# Shaping a nanobody against a putative quinol monooxygenase

The site on this putative quinol monooxygenase from Alphaproteobacteria poses a mixed chemical problem: a binder must cover aromatic and aliphatic side chains while accommodating the lysines and glutamates around them. All structures and binding outcomes here are computed predictions, and none comes from an assay.

Target sequence: MFAVTVTFQVDPSQITPFKAAMRINAQSTLTQEEGCRQFDVCTTPERPSEVFLYEIYDNEAAFKSHMTTSHFEAFGQATKGMVISKDVKLFSEVQR

Starting nanobody: QVQLQESGGGLVQPGGSLRLSCAASGRISSVDAMGWFRQAPGKGREFVASINILLGKIDYTDSVKGRFTISRDNAKNTMYLQMNNLKPEDTATYYCARDLYSSAAAFRTGAEHWGQGTQVTVSS

This is the structural model for those sequences.
Amino acid sequence: MFAVTVTFQVDPSQITPFKAAMRINAQSTLTQEEGCRQFDVCTTPERPSEVFLYEIYDNEAAFKSHMTTSHFEAFGQATKGMVISKDVKLFSEVQR
Amino acid sequence: QVQLQESGGGLVQPGGSLRLSCAASGRISSVDAMGWFRQAPGKGREFVASINILLGKIDYTDSVKGRFTISRDNAKNTMYLQMNNLKPEDTATYYCARDLYSSAAAFRTGAEHWGQGTQVTVSS
Repeated sequence: MFAVTVTFQVDPSQITPFKAAMRINAQSTLTQEEGCRQFDVCTTPERPSEVFLYEIYDNEAAFKSHMTTSHFEAFGQATKGMVISKDVKLFSEVQR
Repeated sequence: QVQLQESGGGLVQPGGSLRLSCAASGRISSVDAMGWFRQAPGKGREFVASINILLGKIDYTDSVKGRFTISRDNAKNTMYLQMNNLKPEDTATYYCARDLYSSAAAFRTGAEHWGQGTQVTVSS
């Protein structure tokens, strides 16, 4: 298994449309990508402009495939200019 | 935080060559997209070339295909743009750019992080 974590800091004025675009991306990833095992979109009221992703793929190749999908591209286009910062970490070892 | 610094700009004659460098300070990850944009006086910033590090995918704007080559040296954390057969219309400020966790198409429309730019002037 291959895990990916993403933390977005989003422009507070654009958090609502950002979350809407992310919901579409998460749903498309889970329904269209056989190699995606889990795609969680995490938020908390205490940090309303922060969005955390926890993604699990079969392997690194499945994650590479995810980055080539039309829904990932559409997410990137739809959210252009909304993101203040991103933090991305890759994990090649996942134990459950 | 990644910082980007361009170098290698200058004045050249039509048909000449230049090699631009973009040195990155800080951590570059495999999910980065990096590339070059340019801005001529009085015009908007336009896409020139990109590399998606994870996918190894390279992209060029049509007007530079066959003349420009983007490359990367992982050991030096440096990206290059080899520009051959330069034309007056290539005159611009060239910017190194970086996005994290970004598709190729999203990168073409702009990036989150920019260098300060290096001037390329092509004239006789």

Numbering is sequential along each chain and follows no antibody scheme. Initially, the binder's CDR3 loop places Tyr101 among target Val6, Phe8, Phe63, Phe72 and Val88, with CDR1 and CDR2 alongside. Each variant substitutes binder residues in the current lead, the best design so far.

## Ser29 to Phe, Leu100 to Gln, Tyr101 to Leu

What do these substitutions do to binding? Predicted binding holds steady, so the starting design remains the current lead.

In CDR3, Gln100 keeps the backbone hydrogen bond to target Lys86 but loses leucine's packing. Leu101 gives up target Val6, Phe8, Glu55 and Lys86, retains Phe63, Phe72 and Val88, and adds Met67, suggesting that an aliphatic group can serve here. CDR1 position 29 makes no lasting contact either way.

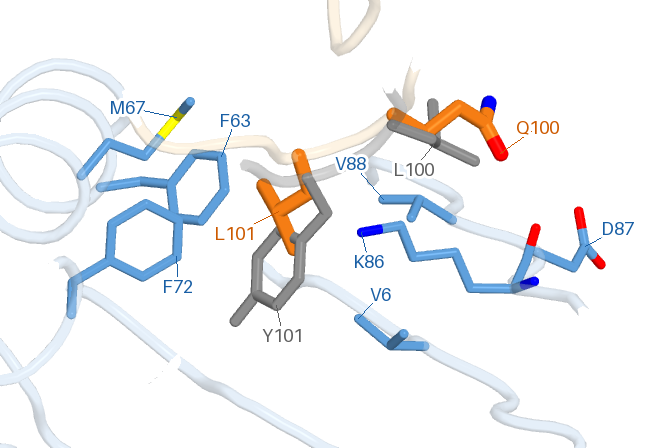
Tyr101 to Leu and Leu100 to Gln, with old side chains gray, new ones orange, and target residues including Phe63, Phe72 and Lys86 blue. Dashes in these pictures mark polar contacts in a single prediction; only those that persist from model to model count as bonds in the text.

## Phe107 to Tyr

Is this variant an improvement or a regression? Neither; it is predicted to perform on par and is not kept.

Both rings only graze target Lys80 from CDR3, so the added hydroxyl probably has little to do.

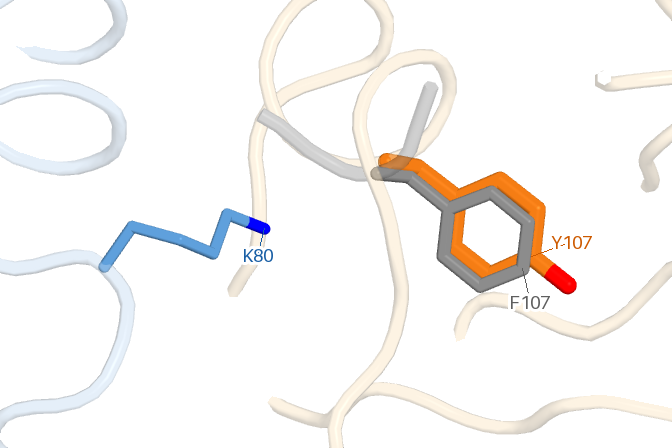
Phe107 to Tyr beside target Lys80.

## Leu100 to Val

Is this variant worth pursuing? Yes, it is predicted to bind better and becomes the current lead.

Valine keeps the backbone bond and packing with target Lys86 but releases Val88. Binder Leu55 and Tyr101 gain target Met67, although Tyr101 loses Phe8 and Glu55. The shorter, branched side chain may let CDR3 settle more favorably.

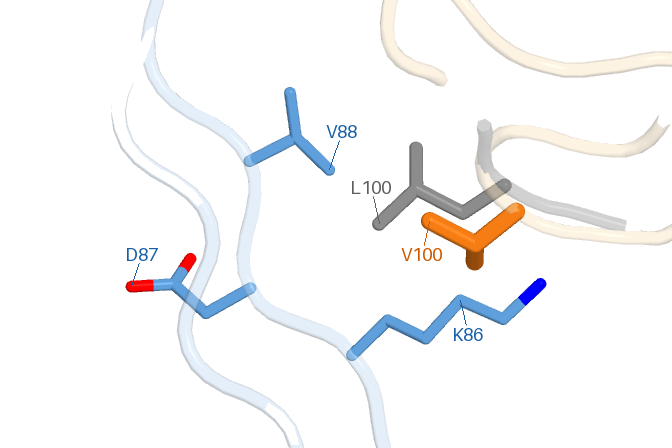
Leu100 to Val beside target Lys86, Asp87 and Val88.

## Tyr101 to Ser, Ser102 to Asp, Ala105 to Leu

Imagine the current lead with these CDR3 changes. How would its affinity compare? Predicted affinity is far lower, and the variant is dropped.

Ser101 loses the ring's hydrophobic contacts, and Leu105 loses alanine's backbone bonds to target Glu73 and Gln77. Asp102 gains a salt bridge to target Lys86 as binder Glu112 loses one. Uncovering the hydrophobic patch is a plausible cause, though it is not isolated.

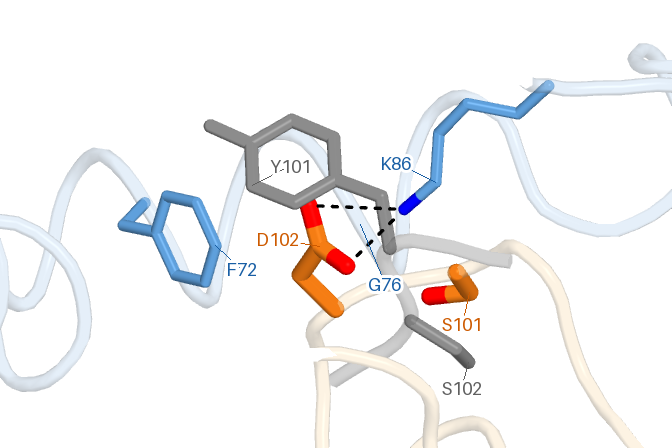
Tyr101 to Ser and Ser102 to Asp near target Phe72, Gly76 and Lys86, with the old binder laid onto the new pose.

## Asn52 to Gly, Ala111 to Thr

Should we expect binding to stay intact or change? It is predicted to worsen, so the current lead stands.

Asn52 in CDR2 and Ala111 in CDR3 only brush target Met67 and Lys80, respectively, and their replacements lose even that. Binder Ser103 also leaves target Phe72 and Glu73, hinting at an indirect effect on loop shape.

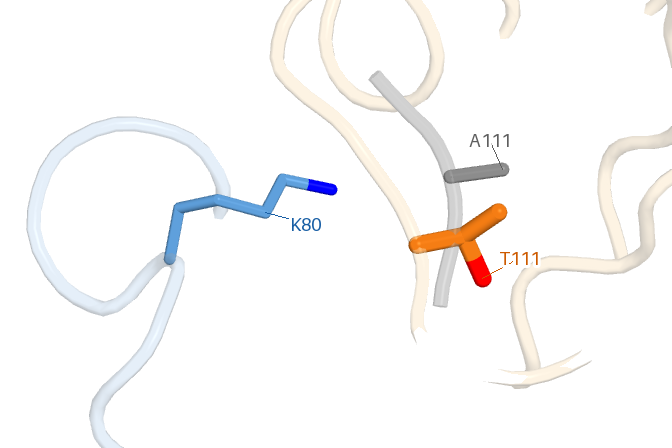
Ala111 to Thr near target Lys80.

## Leu54 to Phe, Gly110 to Ile

What does this pair do to binding? It weakens predicted binding and is set aside.

In CDR2, Phe54 adds target Glu60 and Met67 to leucine's contacts with Phe63 and Lys64. In CDR3, Ile110 trades glycine's backbone bond to target Lys80 for packing. Binder Val31 and Leu55 both lose contacts, so the added bulk may displace other parts of the interface.

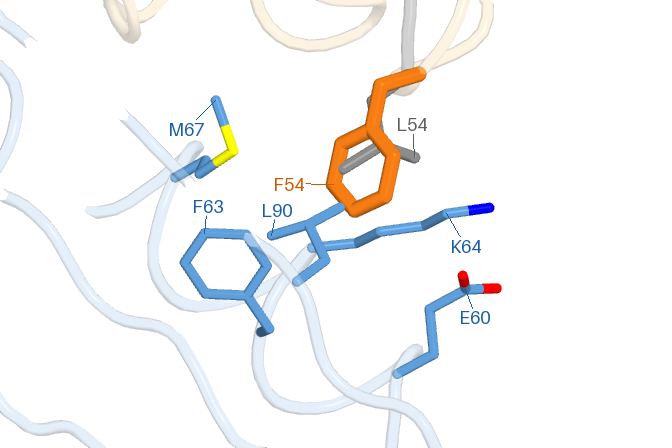
Leu54 to Phe among target Glu60, Phe63, Lys64 and Met67.

## Leu55 to Tyr, Ser103 to Ala, Ala111 to Tyr

Is this an improvement or a regression? It is a large predicted regression, and the current lead stays.

Beforehand, Leu55 rests against target Lys64, Met67 and Thr68, and Ser103 hydrogen-bonds to target Glu73. The variant cannot be placed reliably, so no new contacts explain the result. Crowding by the tyrosines and loss of the serine hydroxyl are both possibilities.

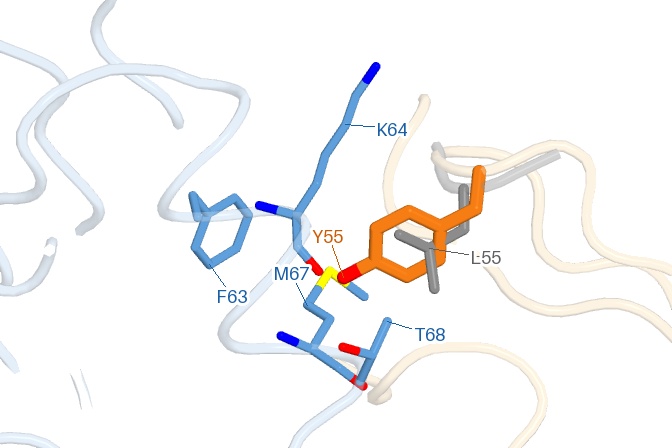
Leu55 to Tyr near target Lys64, Met67 and Thr68, with the variant laid onto the earlier pose.

## Ser30 to Arg, Ser102 to Thr

Is this pair worth pursuing? Yes, modelled binding improves, and both substitutions are carried forward.

In CDR1, Ser30 scarcely reaches target Leu90, whereas the long, positive arginine lies against it and forms a salt bridge with Glu60. Thr102 touches the target only lightly, and binder Asp99 switches from target Lys80 to Lys86. Arginine's charge pairing is an appealing explanation, but either substitution could contribute.

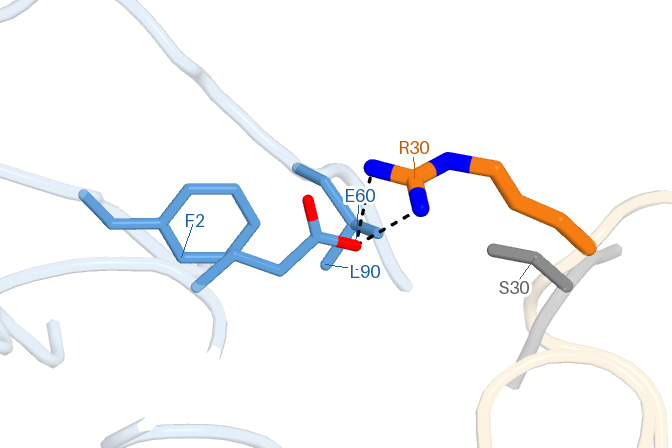
Ser30 to Arg with target Phe2, Glu60 and Leu90.

## Val31 to Thr, Ala104 to Gly, Ala106 to Val

Suppose only these positions change. How does affinity compare? Computed affinity is roughly unchanged, and the variant is not adopted.

Thr31 in CDR1 preserves valine's contacts with target Val88 and Leu90. In CDR3, Val106 extends alanine's packing on target Gly76 to Glu73 and Gln77, while position 104 stays out of steady contact. The extra packing brings no evident net gain in this combination.

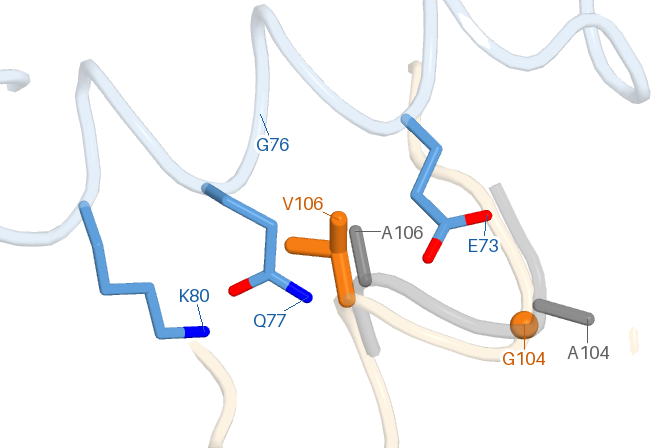
Ala106 to Val and Ala104 to Gly near target Glu73, Gly76, Gln77 and Lys80.

## Arg30 to Met, Ser103 to Gly, Gly110 to Asp

Should these substitutions leave binding intact or change it? They change it for the worse in the prediction and are discarded.

Neutral Met30 reaches target Glu60 but cannot form arginine's salt bridge. Gly103 loses most of serine's contact with target Phe72 and Glu73, and binder positions 106 and 110 lose their backbone bonds to target Lys80. Any of these losses could matter.

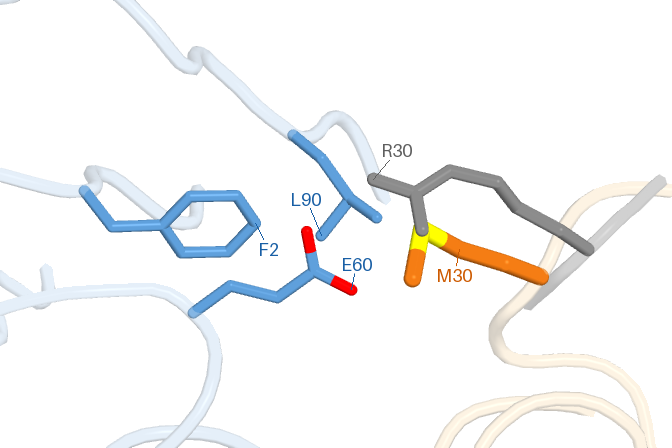
Arg30 to Met with target Phe2, Glu60 and Leu90.

## Val31 to Met, Gly110 to Met

What do two methionines do to binding? They are predicted to weaken it, and neither is kept.

Met31 adds target Phe63, and Met110 lies against target Lys80 and Gly81. However, the backbone bonds from binder positions 106 and 110 to Lys80 disappear again. Glycine may permit a close approach that a side chain obstructs.

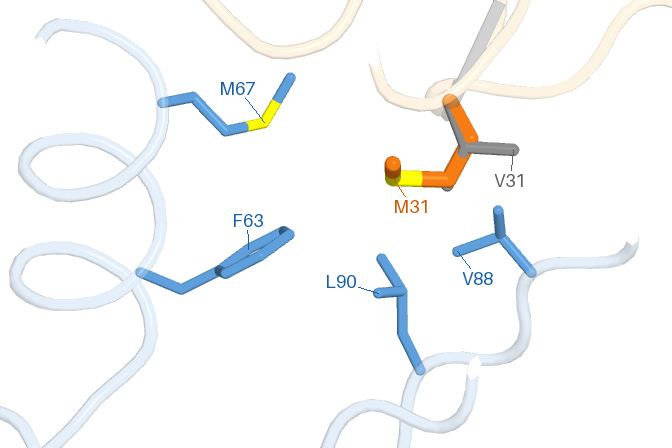
Val31 to Met among target Phe63, Met67, Val88 and Leu90.

## Val31 to Thr, Ala33 to Ile, Ala106 to Val

Is this variant an improvement or a regression? It is a predicted improvement and becomes the current lead.

Thr31 adds target Phe63 to Val88 and Leu90, and Val106 again spreads across target Glu73, Gly76 and Gln77. The same pair gives no gain alongside Ala104 to Gly, so the difference lies in adding Ile33, retaining Ala104, or both. Neither position steadily contacts the target, so any explanation, such as better loop support, is tentative.

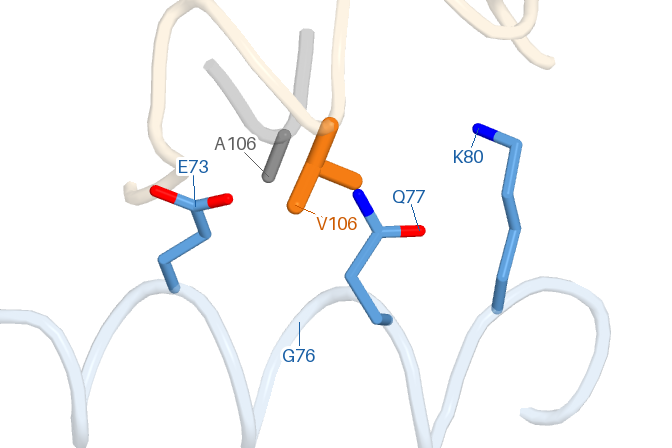
Ala106 to Val with target Glu73, Gly76, Gln77 and Lys80.

## Leu54 to Gly, Val100 to Asp, Thr109 to Glu

Is this combination worth pursuing? No, it is expected to bind worse.

Gly54 replaces leucine's packing against target Phe63 and Lys64 with a backbone bond to Lys64. Asp100 puts a charge against hydrophobic target Val88, and CDR3 position 109 shifts its hydrogen bond from target Lys80 to Gln77. Lost packing and the cost of stripping water from a carboxylate may both contribute.

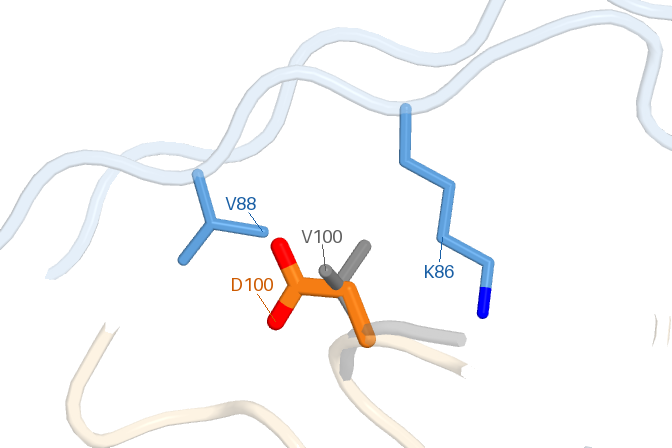
Val100 to Asp beside target Lys86 and Val88.

## Ile58 to Thr

Imagine changing only this residue. How would affinity compare? Predicted affinity is comparable, and the current lead is retained.

Neither side chain at this CDR2 position holds a target contact, which probably explains why a smaller, polar residue is tolerated.

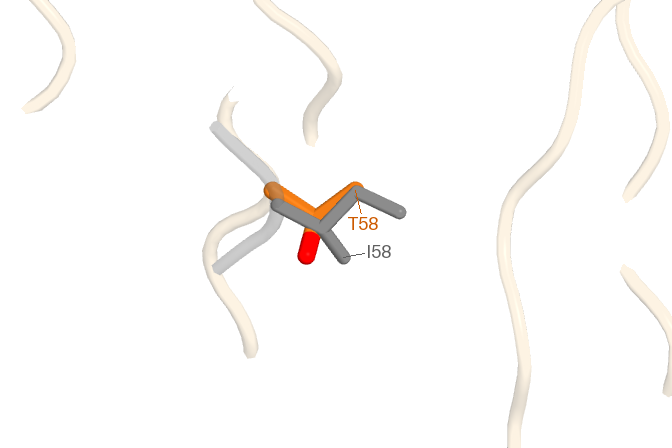
Ile58 to Thr, with no target residue near enough to draw.

## Thr102 to Ser, Val106 to Ser

Should we expect these serines to preserve binding or alter it? Modelled binding worsens, so they are not adopted.

Position 102 keeps the same glancing contacts. Ser106 gains a hydrogen bond to target Lys80 but loses valine's packing against Glu73, Gly76 and Gln77. That surface may prefer a nonpolar cover, although the substitutions are not separated.

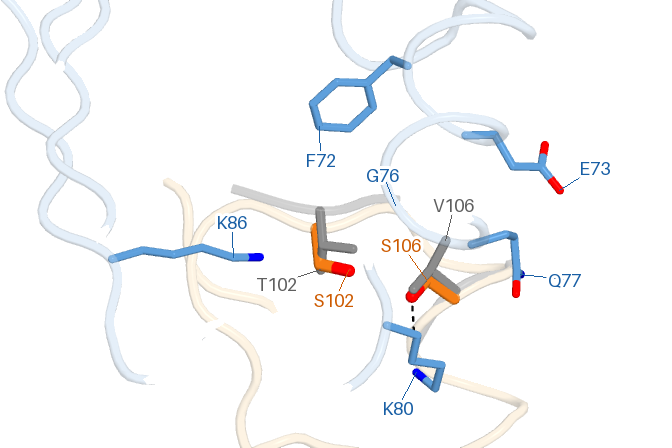
Val106 to Ser and Thr102 to Ser near target Phe72, Glu73, Gln77 and Lys80.

## Arg30 to Asn, Leu54 to Met

What does this pair do to binding? Nothing notable is predicted, and the current lead stands.

Met54, also hydrophobic, preserves leucine's contacts with target Phe63 and Lys64. Asn30 loses the salt bridge to target Glu60 and only skims Leu90. Either that bridge is dispensable or methionine compensates in a way the contacts do not show.

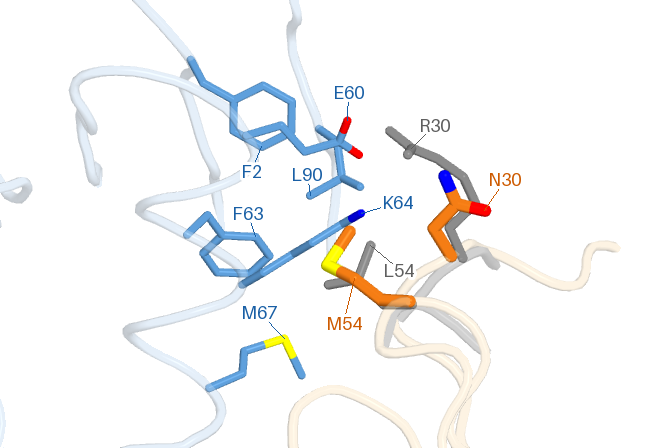
Leu54 to Met and Arg30 to Asn near target Glu60, Phe63, Lys64 and Leu90.

## Tyr101 to Phe

Is this an improvement or a regression? Neither; computed binding is on par, and tyrosine stays.

Phenylalanine loses the hydrogen bond to target Glu55 and contact with Phe8 and Leu53. It keeps target Val6, Phe63, Phe72 and Val88 and adds Met67. Hydrophobic coverage therefore seems more important than the hydroxyl.

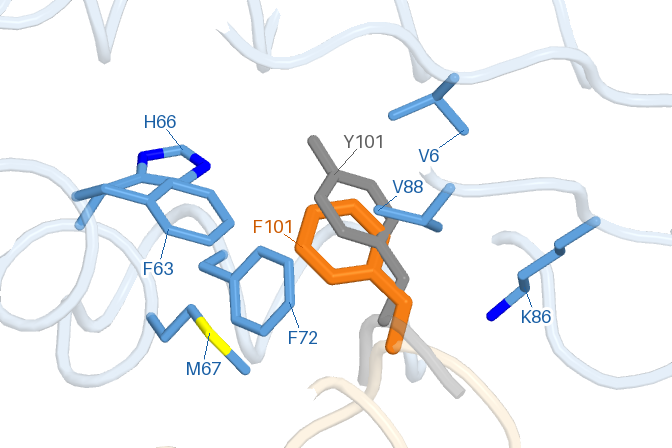
Tyr101 to Phe among target Val6, Phe63, Met67, Phe72 and Val88.

## Ser103 to Lys

Is this variant worth pursuing? No, its predicted binding is weaker.

Serine rests against target Glu73, whereas lysine forms a salt bridge with it and also reaches Met67, Thr68 and Phe72. Binder Thr31 loses target Phe63, but the contacts do not readily explain the decline. Confining a long, charged chain may cost more than it returns.

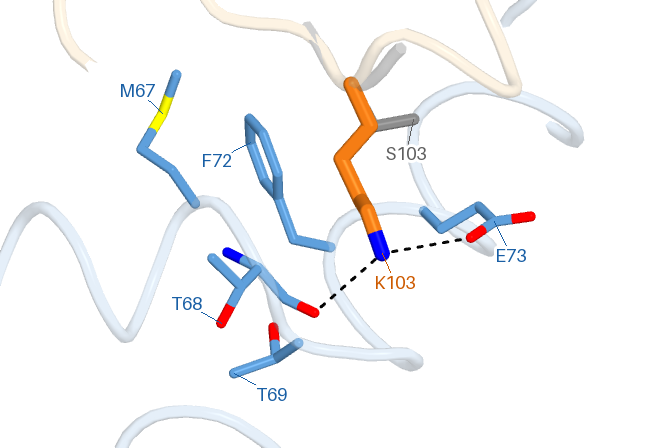
Ser103 to Lys beside target Met67, Thr68, Phe72 and Glu73.

## What this target wants from a binder

The best design overall carries Ser30 to Arg, Val31 to Thr, Ala33 to Ile, Leu100 to Val, Ser102 to Thr and Ala106 to Val. It is predicted to bind far better than the start, with a confidently modelled interface.

Final sequence: QVQLQESGGGLVQPGGSLRLSCAASGRISRTDIMGWFRQAPGKGREFVASINILLGKIDYTDSVKGRFTISRDNAKNTMYLQMNNLKPEDTATYYCARDVYTSAAVFRTGAEHWGQGTQVTVSS

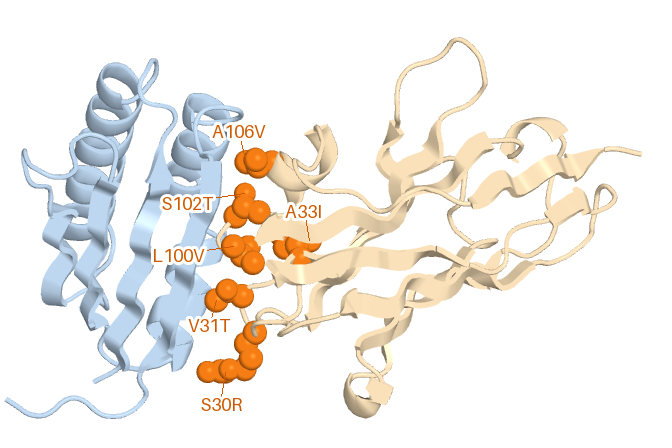
The final complex, with the target pale blue, the binder pale orange and side chains that differ from the start as orange spheres.

The predictions favor a sizeable hydrophobic residue at binder position 101, covering target Phe63, Phe72 and Val88. Tyrosine and phenylalanine both serve, as does leucine in one combination. Beside it they favor Val100, the only gain isolated to one substitution, with its backbone bonded to target Lys86.

Evidence from combined substitutions supports Val106 against the target helix and Gly110 for backbone bonding to target Lys80. It also supports leucine or methionine at binder position 54, Leu55 beside it, and Thr31 together with Ile33. Binder Arg30 complements target Glu60 but appears replaceable.

The predictions argue against lysine at binder position 103 and, less directly, against serine at 101 or 106 and against replacing Gly110. Bulk added merely to touch more of the target is no reliable route to better predicted binding.